Q: The target is the bacterial acetyltransferase YpeA: MTTDFQPIQDDDVAQVVKLWHSCDLTRPWNPPGEDIAQLRAHPTAEILVARNANACVASVAVGYDGHRGWAYYVATDPAFRNRGLGRAAMRAAEGWLTVRGVAKIQLMVRESNAAVIGFYGGLGYKDSGVRVLQKWLSPERARLCAEGTNGH

The starting minibinder is: SRLEIVEVGEAKVEREVAKLAARPDLEVLAQRRSYRGADVLKVHAFRRDPRSASPAGQLIGSLFYDYNTRKAVIYGPELIELLVAALRR

Here is the predicted structure of the unmutated complex.
């Protein structure tokens, strides 16, 4: 089985949406079709995908914002767990950034997700000791992302 | 951005999604999930392409329905065209 990660192609888009759906990564404020289109159009971002036969079994969105590298949408098909796909995805993202001269890759994990924090720790990722603060610049998307109970 | 927001009852949105899923030229993935107190139906629709080797087809849009606020947000011009008039009736 190959774990080669390659840039997303047109024929992969639907499979990537299915992968993200199965990993519960799609949200009302981040529609996957729009996010994929924006990432593919951005000059310093890429969606890397791994295929097994004709299916996409893992993905990572990697980008460079002019200062640091970032990874998003790290997904592995639940049916393919414990096969090193997450490690291979992160190696591919790191490689993509390294050849572009980027010195550091960053990502965000919810504090409550001890398993995922442990996974990245095993790959050499460390807590940066900073808080990530956010502000919605789109009132429409902010309403879609209301924290807590909506409409109660 | 290409979205529409429709206030609609849950029985109607579920009925229209079921009609969409019954079309032989479409594949529809639907799943209800809770997060941060929201209770959301997540729907992704794909047009089947008999010329493609990919079984997934081509994404035509997504719908997210919040059971608490009774609002559907629909993305994608093709999916908007298929659903919005029916949801507003």
């Amino acid at each position: 089985m190959t774990t080669d990660f390659q840039p997303i192609q047109d024929d992969d888009v639907a499979q990537v949406v299915k992968l993200w759906h199965s990993c519960d990564l799609t949200r009302p404020w981040n529609p996957p079709g729009e996010d994929i289109a924006q990432l593919r159009a951005h000059p310093t971002a890429e969606i890397l995908v791994a295929r097994n036969a004709n299916a996409c079994v893992a993905s990572v969105a990697v980008g460079y914002d002019g200062h640091r590298g970032w990874a998003y949408y790290v997904a592995t098909d639940p049916a393919f767990r414990n096969r090193g796909l997450g490690r291979a995805a992160m190696r591919a993202a790191e490689g993509w950034l390294t050849v572009r001269g980027v010195a550091k890759i960053q990502l965000m994990v919810r504090e409550s997700n001890a398993a995922v924090i442990g996974f990245y720790g095993g790959l050499g990722y460390k807590d940066s000791g900073v808080r990530v603060l956010q502000k919605w610049l789109s009132p429409e998307r902010a309403r879609l992302c209301a924290e807590g109970t909506n409409g109660h | 951005s290409r979205l529409e927001i429709v206030e609609v009852g849950e029985a109607k949105v579920e009925r229209e999604v079921a009609k969409l899923a019954a079309r032989p030229d479409l594949e529809v993935l639907a799943q209800r999930r809770s997060y941060r107190g929201a209770d959301v139906l997540k729907v992704h629709a794909f047009r089947r392409d008999p010329r493609s080797a990919s079984p997934a087809g081509q994404l035509i849009g997504s719908l997210f329905y919040d059971y608490n606020t009774r609002k559907a947000v629909i993305y994608g011009p093709e999916l908007i065209e298929l659903l919005v008039a029916a949801l507003r009736r």

All structures and binding effects here are computed predictions, not measurements.

What do the swaps L29Q, K42L and F46K do together?

A: They are predicted to destabilize the complex severely, leaving no reliable binding geometry. Binder Leu29 and Phe46 normally cover a target helix around Val17, Lys18 and His21, while binder Lys42 bonds to target Asp24 and Thr26. Trading hydrophobic cover for polar groups while removing those bonds is plausibly costly, though no single swap can be blamed.

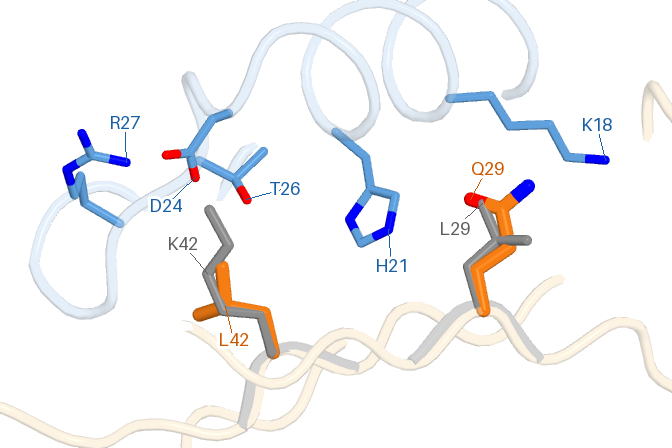
K42L and L29Q overlaid on the parent pose near target Lys18, His21, Asp24 and Thr26, with old side chains gray, new ones orange and target residues blue. In every panel, a dashed line is a polar contact in that particular model; the discussion ignores those that don't recur across predictions.

Q: And K42Q alone?

A: Predicted stability is essentially unchanged. Glutamine gives up the salt bridge to target Asp24, but keeps the backbone hydrogen bond to target Thr26, adds another to that residue and removes a positive charge near target Arg27. These effects may cancel.

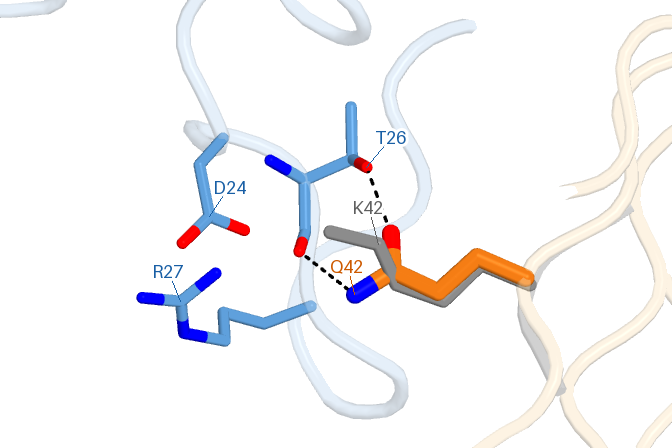
K42Q beside target Asp24, Thr26 and Arg27.

Q: What about F64Y with Y75R?

A: The pair is predicted to destabilize the complex greatly. Both strand positions keep their partners in the target's Thr26–Pro31 loop, and binder Tyr64 adds a hydrogen bond to Thr26. Nearby, however, binder His44 loses target Thr26's hydrogen bond and its contact with Pro32, bonding to His21 instead. That rearrangement may contribute.

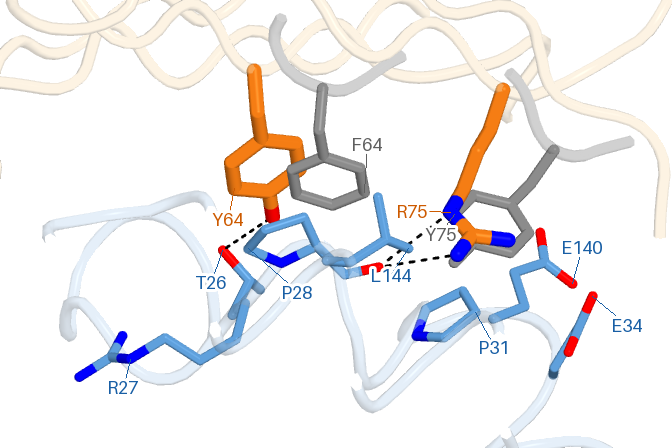
Y75R and F64Y around target Thr26, Arg27, Pro28 and Pro31.

Q: How does R36Y fare?

A: It makes little predicted difference. Arginine in this binder loop sits near the like charge of target Arg110. Tyrosine hydrogen-bonds to that residue and touches target Thr149 and His152, but the friendlier chemistry brings no clear gain.

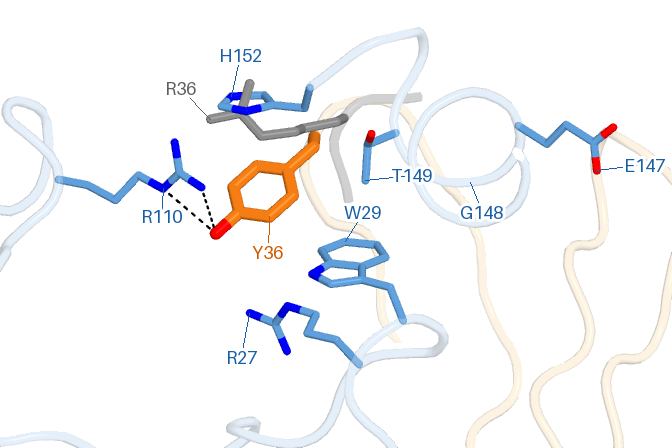
R36Y near target Arg110, Thr149 and His152.

Q: What does I5L do?

A: It is predicted to stabilize the complex, and this variant becomes the parent sequence. On the binder's first strand, isoleucine grazes target Glu140, whereas leucine grazes Leu144. Elsewhere, binder Arg36 reaches target Thr149, and binder Ala56 trades packing against target Lys18 for a backbone hydrogen bond. The direct contacts explain little, so the benefit may be indirect.

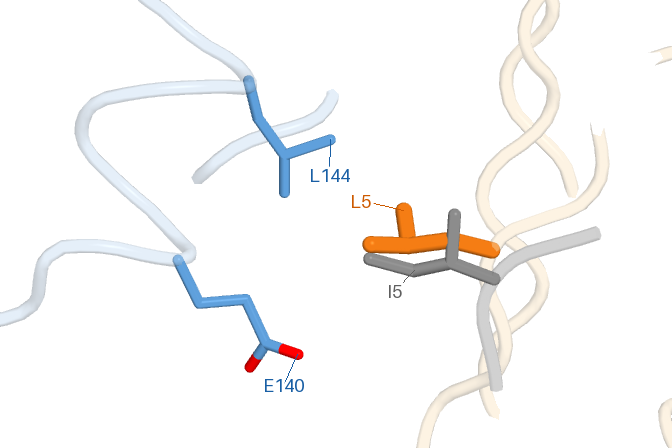
I5L near target Glu140 and Leu144.

Q: What happens with F64I?

A: This swap alone is predicted to destabilize the complex sharply, and no convincing bound arrangement emerges. The binder's phenylalanine lies against target Thr26, Arg27 and Pro28. Isoleucine is also hydrophobic, so the loop probably needs the ring's broad, flat face.

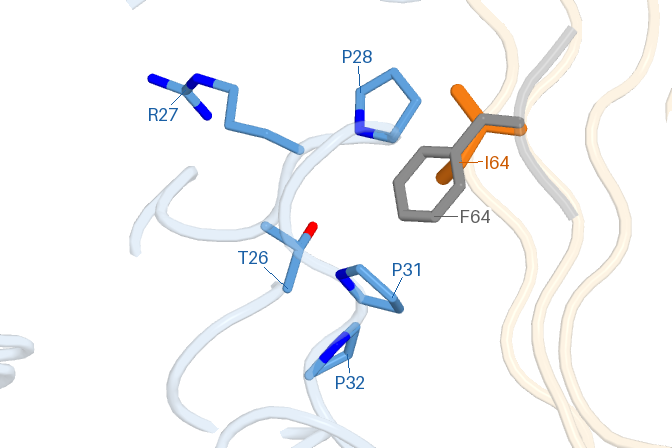
F64I beside target Thr26, Arg27 and Pro28.

Q: And L29A, P55R and K71R together?

A: The complex is predicted to be about as stable as before. Binder Ala29 keeps target His21 but loses Lys18, and binder Arg55 only brushes target Asn54, where proline rested. Binder Arg71 gains a salt bridge to target Glu147, so gains and losses may balance.

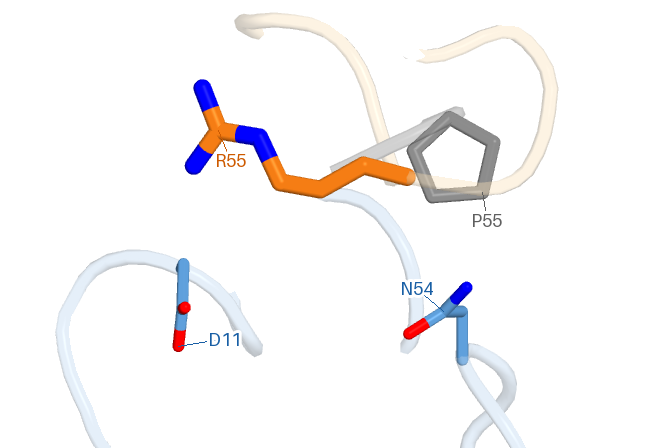
P55R near target Asp11 and Asn54.

Q: What about R36H with F64V?

A: Marked destabilization is predicted. Binder His36 avoids the charge of target Arg110 but hardly reaches Thr149. Binder Val64 retains only Pro28 of the ring's target partners, consistent with the need for a broad side chain there.

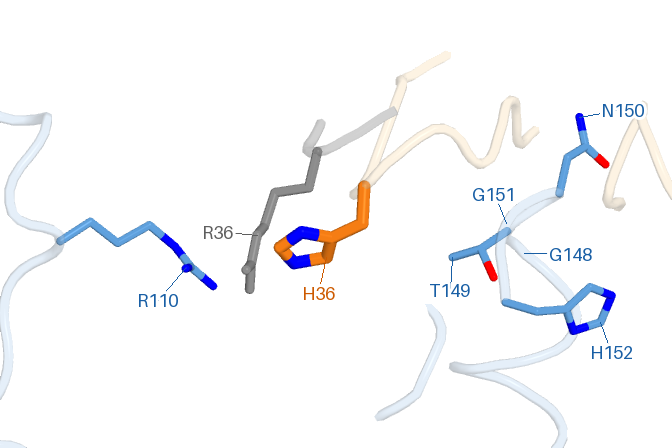
R36H near target Arg110 and Thr149.

Q: How do F64Q, V73Y and Y75T turn out?

A: They are predicted to destabilize the complex heavily, with no dependable docking. The binder loses the rings that meet the target's Thr26–Pro31 loop, while a bulky tyrosine replaces the valine against target Leu144. Lost packing and crowding could both contribute.

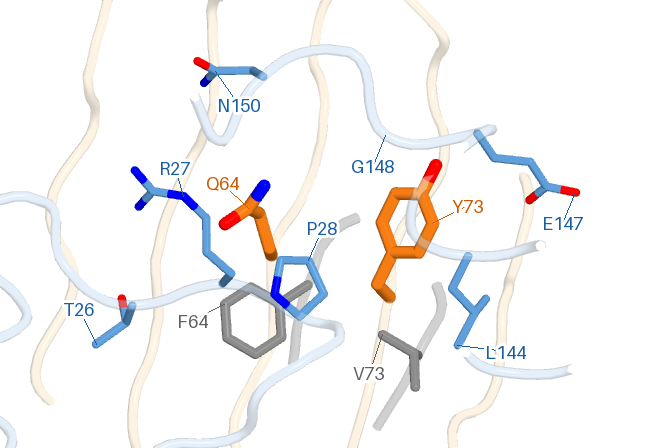
F64Q and V73Y near target Thr26, Arg27, Pro28 and Leu144.

Q: What comes of R36L with A56Y?

A: The prediction is that they destabilize the complex. Binder Leu36 lies against target Arg110 and Thr149 without charge repulsion. In another binder loop, Tyr56 keeps target Gln15 but loses alanine's backbone hydrogen bond to Lys18. That site may suit a small residue, though the swap is not isolated.

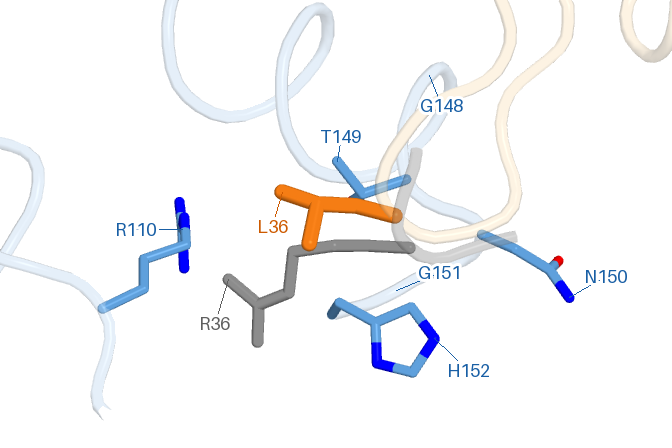
R36L beside target Arg110 and Thr149.

Q: And K71R by itself?

A: Predicted stability stays about level. Lysine on this binder strand has no lasting partner. Arginine forms a salt bridge with target Glu147 but also approaches the positive Arg143, which may offset the attraction.

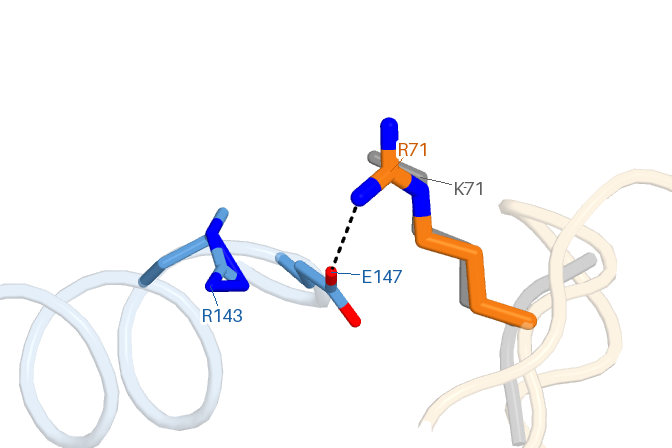
K71R near target Arg143 and Glu147.

Q: What if K71R comes with Q31K and V40L?

A: The combination is predicted to stabilize the complex, and all three swaps enter the parent sequence. Binder Lys31 keeps glutamine's contact with target His21, adds hydrogen bonds to the His21 and Ser22 backbone, and pairs with target Asp24, which binder Lys42 relinquishes. The longer binder Leu40 settles against target Pro28, which valine scarcely reached. Binder Arg71 again pairs with target Glu147, but since it was neutral alone, the other swaps probably matter.

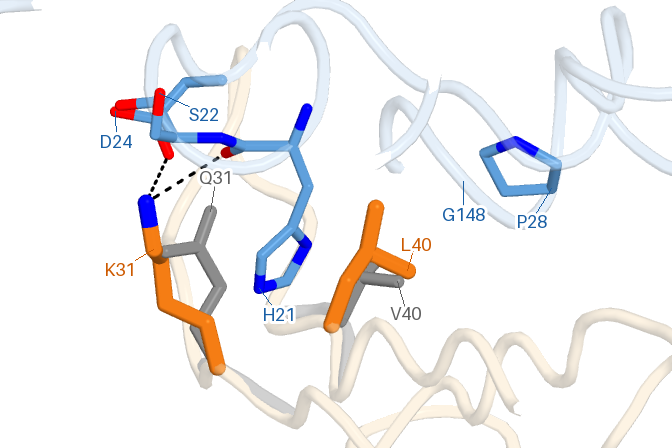
Q31K and V40L near target His21, Ser22, Asp24 and Pro28.

Q: What about L5F, Y35F and R36L?

A: No appreciable change is predicted. Binder Phe5 meets target Leu144 more fully, and binder Phe35 keeps tyrosine's contacts with target Arg27, Trp29 and Thr149. Binder Leu36 preserves arginine's packing without repelling target Arg110. The contacts don't explain why this yields no gain.

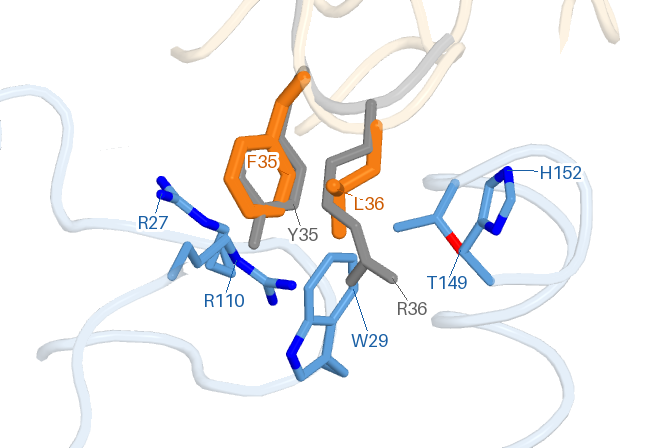
Y35F and R36L near target Arg27, Trp29, Arg110 and Thr149.

Q: How does F64Y behave alongside D66N?

A: Together they are predicted to destabilize the complex. Binder Asn66 hydrogen-bonds to target Asn150 and the Glu147 backbone, which aspartate only skimmed. Binder Tyr64 keeps target Arg27 and Pro28 but loses Thr26. Both variants containing Tyr64 fall behind, suggesting that its hydroxyl fits poorly, although neither isolates it.

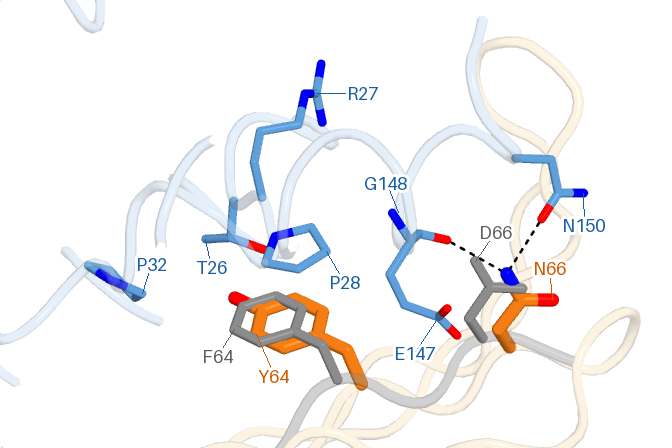
F64Y and D66N near target Thr26, Pro28, Glu147 and Asn150.

Q: What do L3R and A38M do?

A: They are predicted to stabilize the complex, and both join the parent sequence. Binder Arg3 keeps leucine's contact with target Glu140 and adds a salt bridge. Binder Met38 still touches target Gly148 but exchanges Thr149 for Trp29, whose ring suits a long, flexible, hydrophobic partner. Either swap could supply the gain.

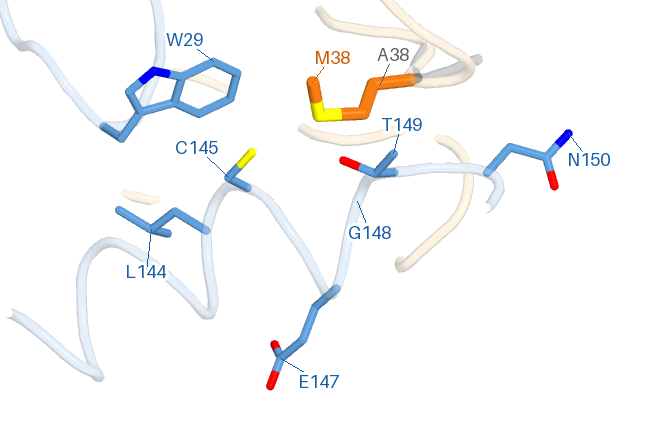
A38M near target Trp29, Gly148 and Thr149.

Q: And R36Y with R71K?

A: This variant is predicted to destabilize the complex. Binder Lys71 loses the salt bridge to target Glu147. Binder Tyr36 now merely skims target Gly148 and Thr149, and binder Tyr35 loses a hydrogen bond to target Arg110. Exchanges at these positions were neutral individually earlier, so their effects may depend on the surrounding residues.

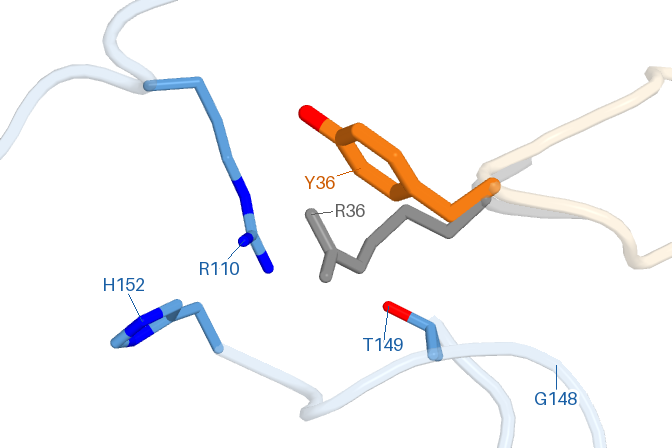
R36Y near target Arg110, Gly148 and Thr149.

Q: What about H44Q with F46I?

A: Strong destabilization is predicted, with no trustworthy placement of the binder. Its His44 nestles among target Val17, His21, Thr26 and Pro32 and hydrogen-bonds to Thr26, while its Phe46 covers target Ala14, Val17 and Lys18. The replacements probably cannot reproduce the fit of these rings.

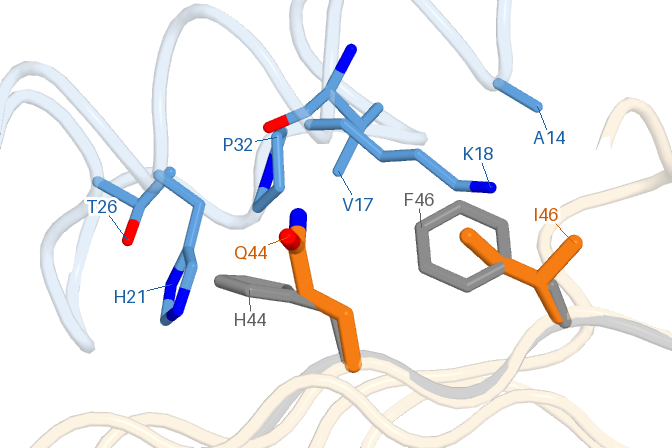
H44Q and F46I overlaid on the parent pose near target Ala14, Val17, Lys18, His21, Thr26 and Pro32.

Q: Which design is best overall?

A: The parent sequence carrying L3R, I5L, Q31K, A38M, V40L and K71R is predicted to form a far more stable complex than the start: SRRELVEVGEAKVEREVAKLAARPDLEVLAKRRSYRGMDLLKVHAFRRDPRSASPAGQLIGSLFYDYNTRRAVIYGPELIELLVAALRR

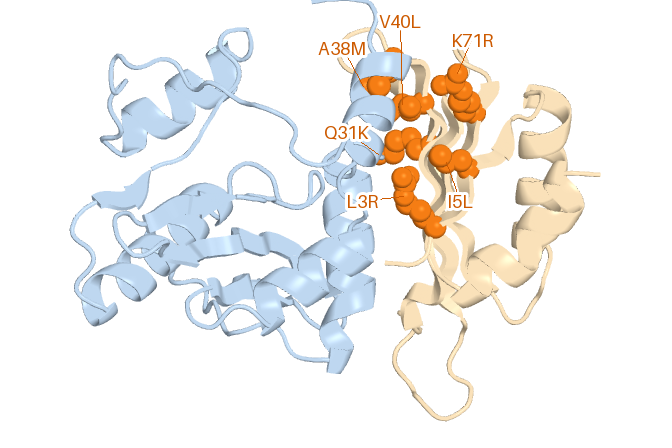
The final complex, with the target pale blue, the binder pale orange and the changed side chains as orange spheres.

Q: What does this target want from a binder?

A: The predictions favor rings on the binder's strands, most clearly Phe64 against the target's Thr26–Pro28 stretch. Binder His44, Phe46 and Tyr75 also appear to carry the interface, though they were changed only in combinations.

Around them, the predictions favor leucine at binder position 5, longer hydrophobic side chains at 38 and 40 to reach target Trp29 and Pro28, and positive residues at 3, 31 and 71 facing target Glu140, Asp24 and Glu147. Those hydrophobic and charge gains come from grouped swaps. Binder position 42 tolerates glutamine's hydrogen bonds in place of a charge.

The predictions argue against replacing the central rings with smaller or more polar side chains, and tentatively against bulk at binder position 56. They show no clear reward for relieving the charge repulsion at binder position 36.